# A nanobody against the helical surface of a CopG domain protein

The surface covered by this nanobody is formed by helices and an adjoining loop in a ribbon-helix-helix CopG domain-containing protein from Bacillota. Charged and polar side chains are interspersed there with isoleucines.

Target sequence: MRIRNNKVNVFLSDDEKFILKRASSKLNLSQSEYIRNLIVGYEIKIPEVKEEPKPKKEEYIIENIAKALEENIECLIKVKNKFHYLGYFEDERAIGTKIEYLKLQNTTLNKYIPIENDKDNAT

Starting nanobody sequence: EVQLVESGGGLVQAGGFLRLSCELRGSTFGLRAMAWFRQAPGKEREFVAGMYFDGTYAEFVKGRFTISRDNAKSTVYLQMSSLKPEDTAIYFCARGNRRGDAFSESDMAYWGRGTQVTVSS

Structure prediction before any mutation:
């Protein structure tokens, strides 16, 4: 029986790929395990300081990953806007390309999240 | 009852401006895909602009229209400038029922009745 049956595709620069490979190897983890640990750690650190008991995380895995991805996209947009303001247009263009790839992955993940009905007329 | 109420359409001369508004009534605004589509007589409805993380625009409107959101007013705006006769259409506001910035017509679950924009030469 599968525990993880969803795939996320991410394009990385050569530098980003090198960092991922080195960090995961240093911890004796696969790259997927390393990425999953970062995702779980990020969400656990920020919200759990003041959290009440929660349902098992497996019930929310895809939704939690999608929400974390959305937060990262929003942060990257702020960085992109700052590059524009400072006149770093090549860096702005590069990060804009990465944002667009992440948006596509976020849309894919959201297909597996229950629809959000407005009060009156959800299906 | 959930409603999308468009306003701000009208008759304007070429080169002019209009600001369309789309207010969500009967539900919490939240972070949902919101989009403008348009349909000219005898033509298929087409995507104009969408808003989720930031603005996404159809190629034909690049640089002339700006989409924005005011969460406090539960309203999405389309600021239209440098209007051309080819922009004449009924403009529809639409809202998705999923998270994410998917703006295809099939991604939209709720539609307004539309507002007429007429651009004279």
């Amino acid at each position: 029986m599968r525990i993880r049956n969803n795939k996320v595709n991410v394009f990385l620069s050569d530098d980003e790929k090198f960092i991922l490979k080195r960090a995961s190897s240093k911890l004796n983890l696969s790259q997927s395990e390393y990425i999953r640990n970062l995702i779980v750690g990020y969400e656990i650190k920020i919200p759990e300081v003041k959290e009440e008991p929660k349902p098992k995380k497996e019930e929310y895995i895809i939704e939690n990953i999608a929400k974390a991805l959305e937060e990262n996209i929003e942060c990257l947009i702020k960085v992109k806007n700052k590059f524009h303001y400072l006149g770093y247009f090549e860096d702005e263009r590069a990060i804009g390309t990465k944002i667009e790839y992440l948006k596509l992955q976020n849309t894919t993940l959201n297909k597996y999240i229950p629809i959000e009905n407005d009060k009156d007329n959800a299906t | 009852e959930v409603q999308l109420v468009e306003s701000g359409g009208g008759l304007v001369q070429a080169g002019g401006f209009l600001r369309l508004s789309c207010e969500l009534r009967g539900s919490t605004f939240g972070l949902r895909a919101m989009a403008w589509f348009r349909q000219a007589p005898g033509k298929e409805r087409e995507f104009v602009a969408g808003m989720y993380f930031d603005g996404t625009y159809a190629e034909f409107v690049k640089g002339r229209f700006t989409i924005s959101r005011d969460n406090a007013k539960s309203t999405v705006y389309l600021q239209m400038s440098s209007l051309k006769p080819e922009d004449t259409a009924i403009y529809f506001c639409a809202r998705g029922n999923r998270r994410g910035d998917a703006f295809s017509e099939s991604d939209m679950a709720y539609w307004g009745r539309g507002t007429q924009v007429t651009v004279s030469s």

All structures and outcomes are computed, and none has been confirmed by experiment. Numbering is sequential along each chain and follows no antibody scheme. Each trial mutates the template, the best binder so far, which is initially the starting nanobody.

## 1. Asn97Leu and Gly100Pro

In the binder's CDR3, Asn97 rests against target Ile115 and shares a backbone hydrogen bond with Glu116, while Gly100 grazes target Glu70, Asn106 and Asn110. Predicted binding decreases, and the template stays. No reliable pose emerges, but proline may restrict a turn that glycine allows.

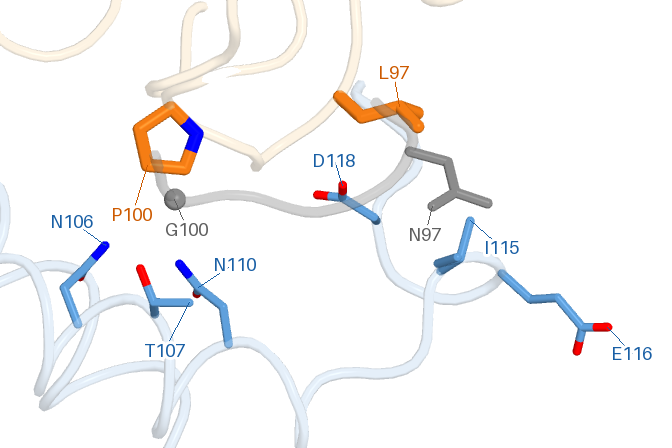
Asn97Leu and Gly100Pro near target Asn110 and Ile115, with old side chains gray, new ones orange and target residues blue. Here and below, any dashes link polar atoms that lie close in one sampled model; a bond that most other predictions lack is treated as absent in the text.

## 2. Phe53Val and Tyr110Val

Phe53 in CDR2 lies across target Glu70, Ile73, Glu74, Ile77 and Lys103, and Tyr110 in CDR3 touches target Asp118. The prediction is a large loss of binding. The variant's placement is uncertain; valine may be too short to replace one or both rings.

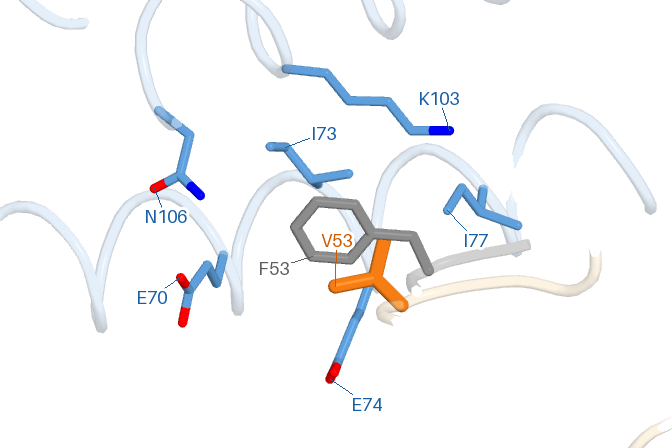
Phe53Val beside target Ile73, Glu74 and Ile77.

## 3. Arg99Ser and Asp101Val

Arg99 in CDR3 forms a salt bridge with target Glu70, touches Lys67 and Glu116, and bonds through its backbone to Asn110. Binder Asp101 meets target Lys103 and hydrogen-bonds to Thr107. The variant is expected to bind far less tightly than the template. It finds no dependable pose, and loss of the Glu70 charge pair is one plausible cause.

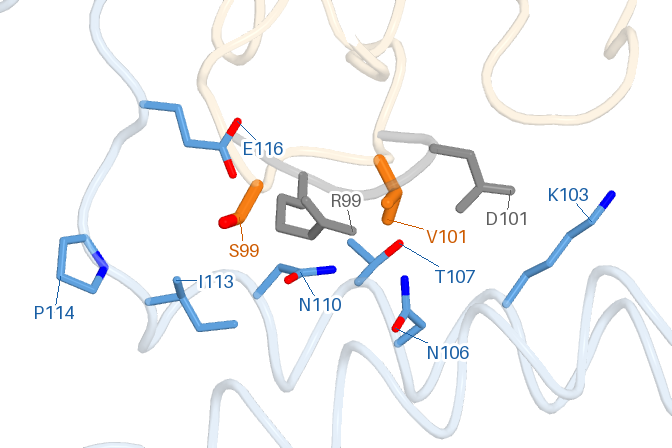
Arg99Ser and Asp101Val laid onto the template's pose, near target Lys103, Thr107 and Asn110.

## 4. Arg95Ile and Arg98Trp

In CDR3, Arg95 pairs with target Asp118, while Arg98 hydrogen-bonds to the target backbone at Asn110 and Ile113 and leans on Ile115. The computed comparison strongly favors the template. New contacts cannot be assigned, but isoleucine lacks the charge, and tryptophan probably cannot reproduce arginine's fan of hydrogen bond donors.

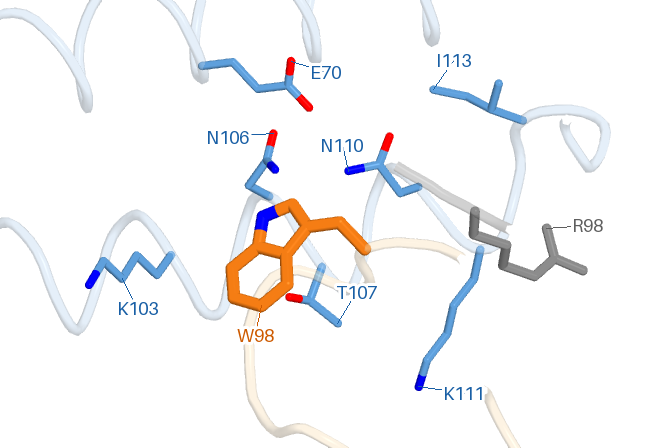
Arg98Trp laid onto the template's pose, near target Asn110, Lys111 and Ile113.

## 5. Arg98Lys and Arg99Phe

Binder Arg98 holds the target backbone where helix gives way to loop, and its neighbor Arg99 pairs with target Glu70. The modelled effect on binding is highly unfavorable, with no trustworthy pose. Lysine keeps the charge at position 98, so arginine's shape may matter, although removing Arg99 could equally explain the result.

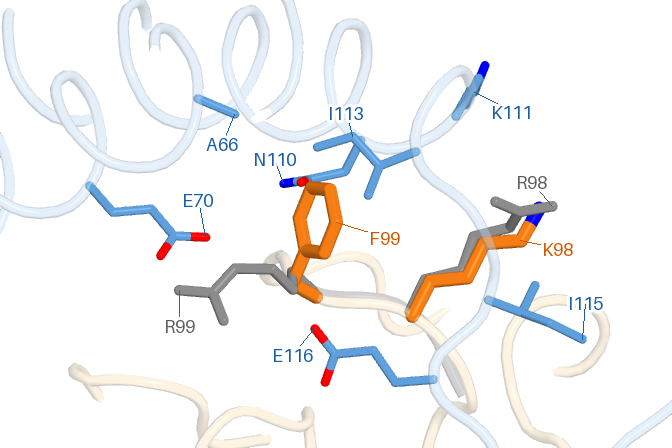
Arg98Lys and Arg99Phe laid onto the template's pose, near target Glu70, Asn110 and Ile115.

## 6. Arg32Asn and Arg98Asn

Arg32 in CDR1 forms salt bridges with target Glu116 and Asp118, and binder Arg98 bonds to the nearby target backbone. This variant is predicted to be a much weaker binder than the template. Its pose is unresolved; short, neutral asparagines presumably lack the reach and charge to suit this acidic loop.

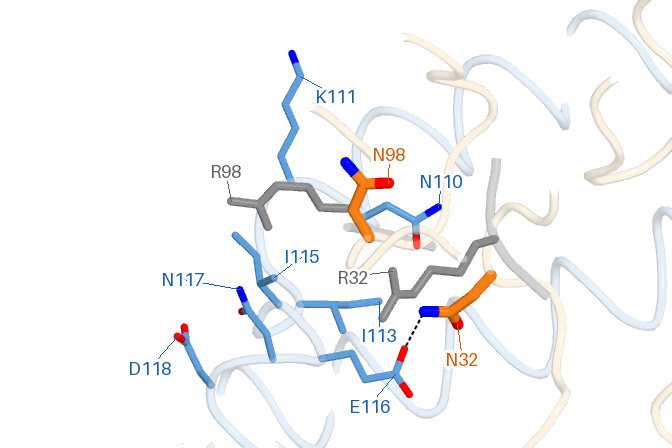
Arg32Asn and Arg98Asn near target Ile113, Glu116 and Asp118.

## 7. Phe53Leu and Asp101Phe

Binder Phe53 covers the patch around target Ile73 and Ile77, while binder Asp101 meets target Lys103 and Thr107. Predicted binding increases, and the variant becomes the template.

Leu53 covers less ground, touching target Ile73 and Glu74, and Phe101 lies against target Ile73 and Lys103. Elsewhere, binder Arg98 gains contact with target Lys111, Arg32 loses its salt bridge to target Glu116, and Arg99 leaves target Lys67. The leucine and the new ring may bury the nonpolar patch better together, though neither can be credited alone.

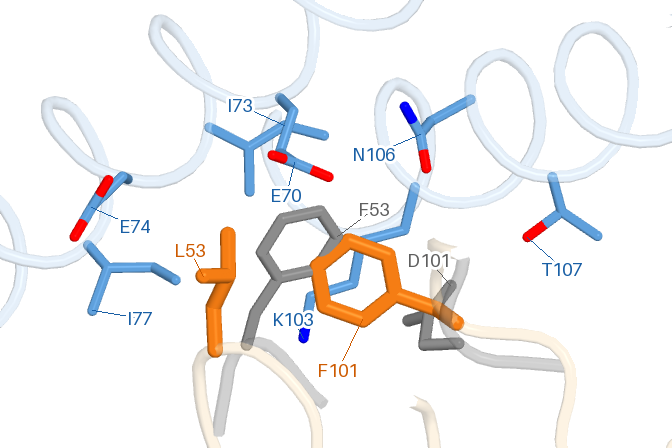
Phe53Leu and Asp101Phe around target Ile73, Glu74 and Lys103.

## 8. Arg95Ser and Arg98Gln

Binder Arg95 pairs with target Asp118, and Arg98 bonds to the target backbone while touching Lys111 and Ile115. The prediction is a loss of binding. Ser95 makes no lasting contact, and Gln98 only brushes target Asn110 and Ile115, suggesting that these shorter, neutral side chains cannot hold the loop.

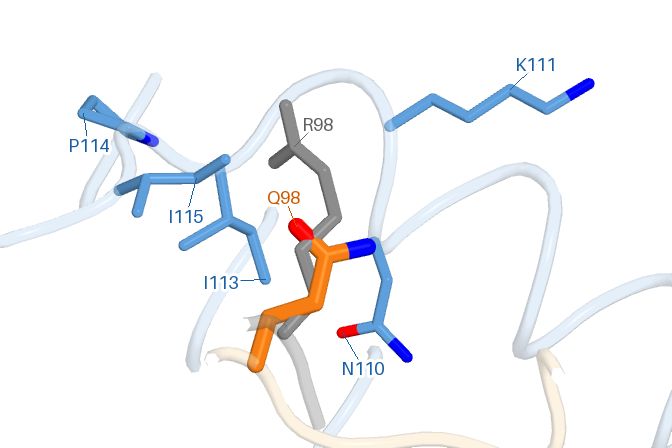
Arg98Gln near target Asn110, Ile113 and Ile115.

## 9. Asn97His and Gly100Arg

Binder Asn97 sits against target Ile115, and Gly100 skims target Asn106 and Asn110. The variant is expected to engage the target far less tightly than the template does. With no credible pose, crowding by the larger side chains is only a possible explanation.

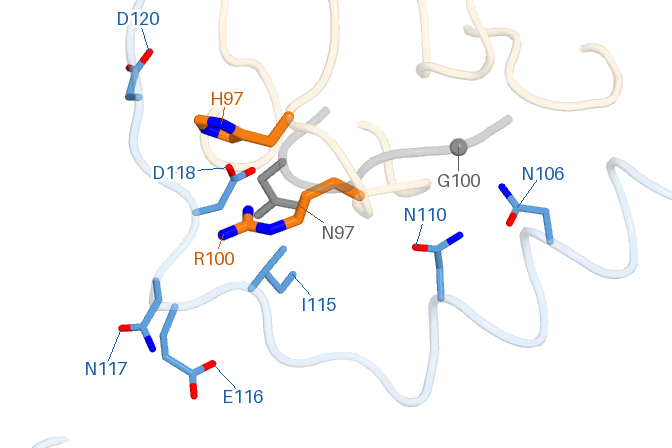
Asn97His and Gly100Arg near target Asn106, Asn110 and Ile115.

## 10. Arg32Thr and Gly100Thr

Binder Arg32 bonds to the backbone of target Glu116 and pairs with Asp118, while Gly100 lightly touches the target helix. Computed binding favors the template by a wide margin.

Thr100 hydrogen-bonds to target Asn106 and touches Asn110, but Thr32 has no stable partner. The pose shifts, and binder Arg98 leaves target Lys111. The new hydrogen bond apparently cannot offset the lost charge pair or the displacement.

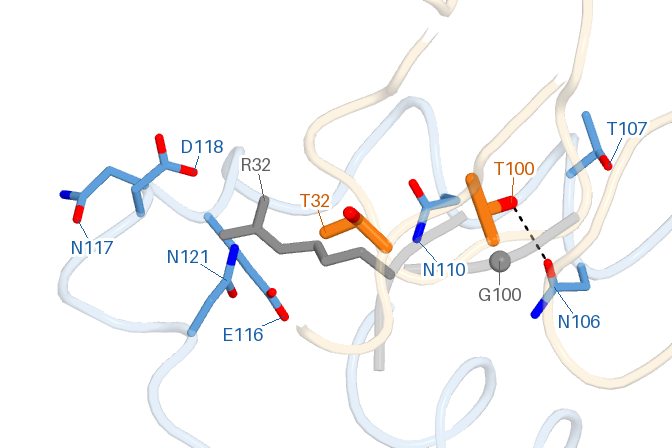
Arg32Thr and Gly100Thr with target Asn106, Asn110, Glu116 and Asp118.

## 11. Arg32Asp and Arg95Glu

Both binder arginines form salt bridges with target Asp118, and Arg32 also contacts target Glu116. The predicted effect on binding is unfavorable. Neither new residue keeps a steady contact and the binder shifts, as might follow from repulsion by the acidic loop.

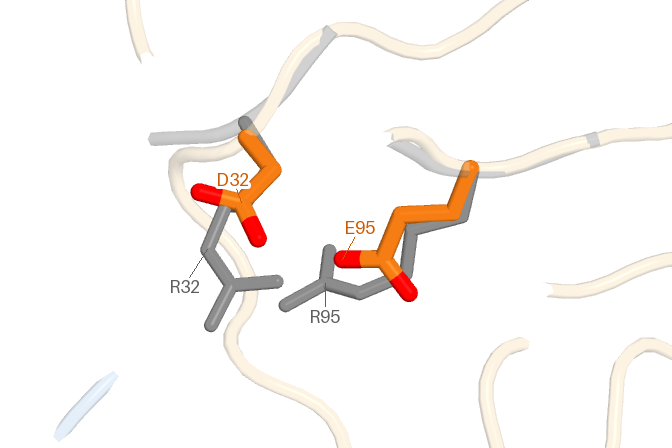
Arg32Asp and Arg95Glu, with the old binder laid onto the new pose and no target residue close enough to draw.

## 12. Leu53Ile and Asp54Glu

In CDR2, Leu53 touches target Ile73 and Glu74, while Asp54 meets target Ile77 and pairs with Lys103. The variant is modelled as a weaker binder than the template.

Ile53 touches target Glu70 and Glu74 but misses Ile73. Glu54 keeps the old partners yet approaches target Glu100, and binder Phe101 gains a backbone bond to target Thr107. Poorer nonpolar packing, repulsion from Glu100, or both could account for the decline.

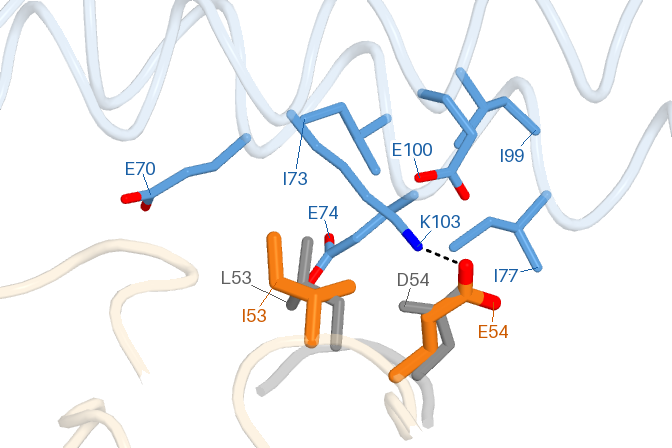
Leu53Ile and Asp54Glu near target Ile73, Glu100 and Lys103.

## 13. Phe29Tyr and Phe103Tyr

Neither Phe29 in CDR1 nor Phe103 in CDR3 touches the target consistently. Computed binding increases, and both mutations enter the template.

Tyr29 lies along target Glu116, Asn117 and Asp118, with a backbone hydrogen bond to the last. Binder Thr28 gains a backbone bond to target Asp118, and binder Asn97 bonds to target Asn117. Closer engagement of the loop may explain the gain, although Tyr103, still without a partner, could contribute indirectly.

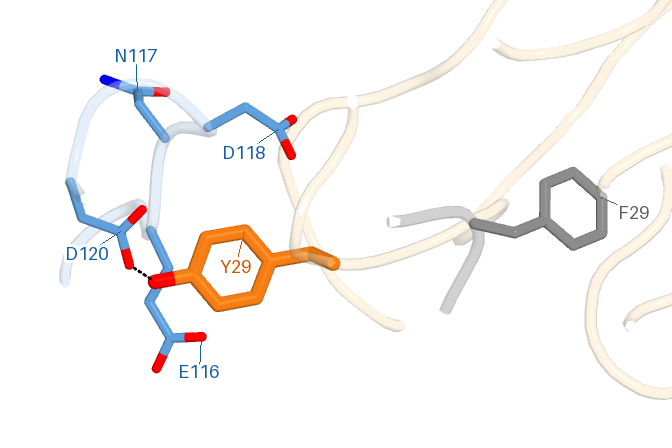
Phe29Tyr near target Glu116, Asn117 and Asp118, with the old binder laid onto the new pose.

## 14. Ala33Pro and Tyr52Phe

Ala33 in CDR1 has no regular target contact, while Tyr52 in CDR2 touches and hydrogen-bonds to target Glu70. The prediction is a gain in binding, and both mutations are carried forward.

Phe52 stays against Glu70 without the hydrogen bond, and Pro33 remains off the interface. Binder Leu53 gains packing with target Glu70 and Ile73, and Arg98 adds a bond to the backbone of target Lys111. Binder Ser27 and Thr28 lose their bonds to target Asp118, and Tyr29 leaves target Glu116. The contacts at the mutated sites do not explain the gain; the binder may simply sit better on the helices.

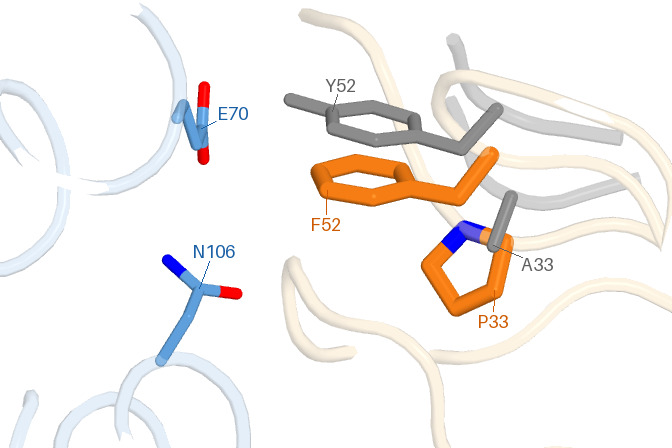
Ala33Pro and Tyr52Phe with target Glu70 and Asn106.

## 15. Tyr29Pro and Asn97Asp

Binder Tyr29 now only grazes target Asp118, and Asn97 rests on target Ile115. The variant is expected to bind about as tightly as the template, which is retained.

Pro29 has no persistent contact, and Asp97 still meets Ile115. Binder Arg99 gains packing against target Glu70, while Leu53 leaves target Glu74. The tyrosine seems dispensable at this stage, and aspartate probably fits because it resembles asparagine in shape.

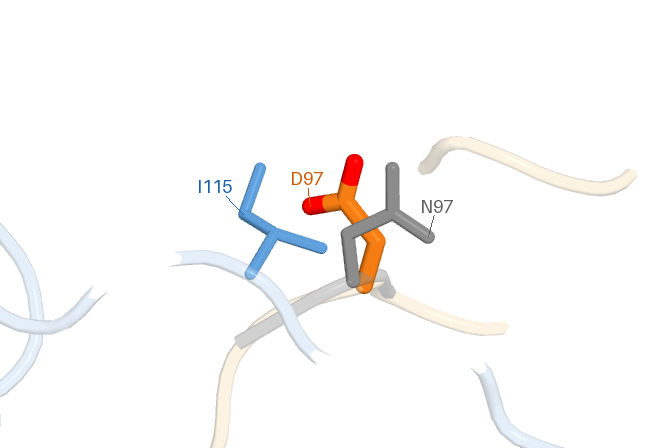
Asn97Asp beside target Ile115.

## 16. Arg95Lys and Gly100Gln

Binder Arg95 pairs with target Asp118, and Gly100 brushes target Asn106, Thr107 and Asn110. In predicted binding, the advantage goes to the template.

Lys95 pairs with target Asp120 instead, and Gln100 presses on target Thr107 and Asn110. Binder Leu53 loses target Ile73, and Arg98 loses its bond to the backbone of target Lys111. The changed salt bridge or the added bulk may ease the binder away from more useful contacts.

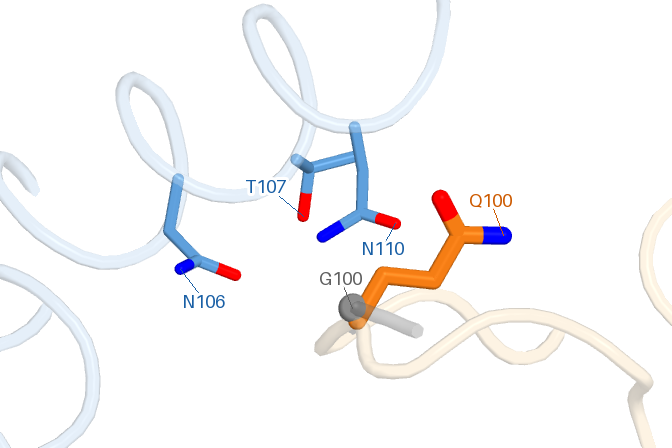
Gly100Gln beside target Asn106, Thr107 and Asn110.

## 17. Leu53Phe and Gly100Asp

Binder Leu53 contacts target Glu70, Ile73 and Glu74, while Gly100 lies lightly against the helix around target Thr107. The computed effect on binding is strongly unfavorable, and no convincing pose results. The starting design accommodates Phe53, which casts suspicion on Asp100, but the restored ring might also crowd binder Phe101.

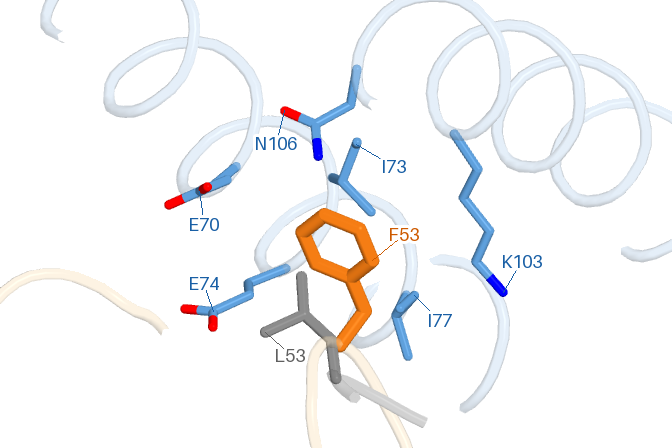
Leu53Phe near target Glu70, Ile73 and Glu74.

## 18. Gly26Thr and Phe101Lys

Gly26 in CDR1 makes no sustained contact. Binder Phe101 lies against target Ile73 and Lys103, with a backbone bond to Thr107. The variant is predicted to be a far weaker binder than the template. Its pose is uncertain, but Lys101 would replace nonpolar packing with a positive charge beside target Lys103. An effect of Thr26 cannot be excluded.

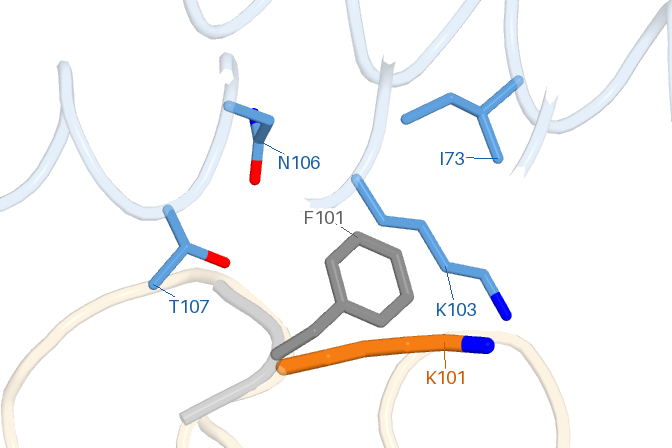
Phe101Lys laid onto the template's pose, near target Ile73, Lys103 and Thr107.

## The final design

The best design is the template from trial 14, carrying Phe29Tyr, Ala33Pro, Tyr52Phe, Phe53Leu, Asp101Phe and Phe103Tyr. Its predicted binding is far better than that of the starting nanobody, and its interface is modelled with moderate confidence.

Final sequence: EVQLVESGGGLVQAGGFLRLSCELRGSTYGLRPMAWFRQAPGKEREFVAGMFLDGTYAEFVKGRFTISRDNAKSTVYLQMSSLKPEDTAIYFCARGNRRGFAYSESDMAYWGRGTQVTVSS

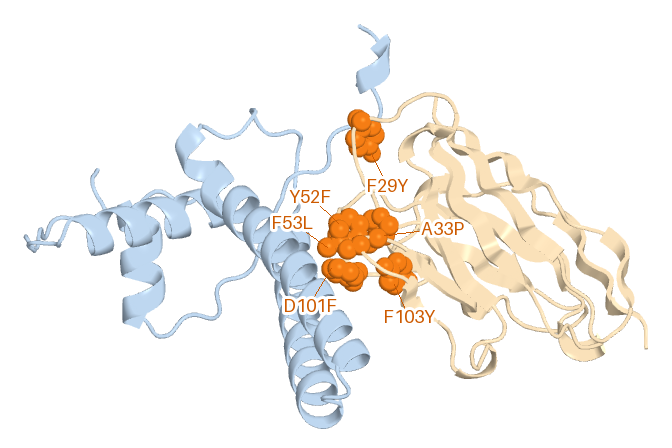
The final complex, with the target pale blue, the binder pale orange and side chains that differ from the start as orange spheres.

## What this target wants from a binder

On the helices, the predictions favor nonpolar cover around target Ile73, supplied by binder Leu53 and Phe101, with Phe52 alongside. Salt bridges flank this patch, from binder Asp54 to target Lys103 and from binder Arg99 to target Glu70.

Toward the loop, they favor arginines: binder Arg95 for target Asp118, and binder Arg98 for the target backbone at Asn110, Lys111 and Ile113. Binder position 97 accepts asparagine or aspartate against target Ile115. Position 100 appears best left as glycine, since every variant replacing it fares worse, even those making new contacts there.

The predictions discourage replacing these arginines or binder Arg32, placing acids at binder positions 32 and 95, putting β-branched residues at 53, lengthening the acid at 54, and introducing lysine at 101. Because the mutations all come in pairs, each preference at a single position remains an inference.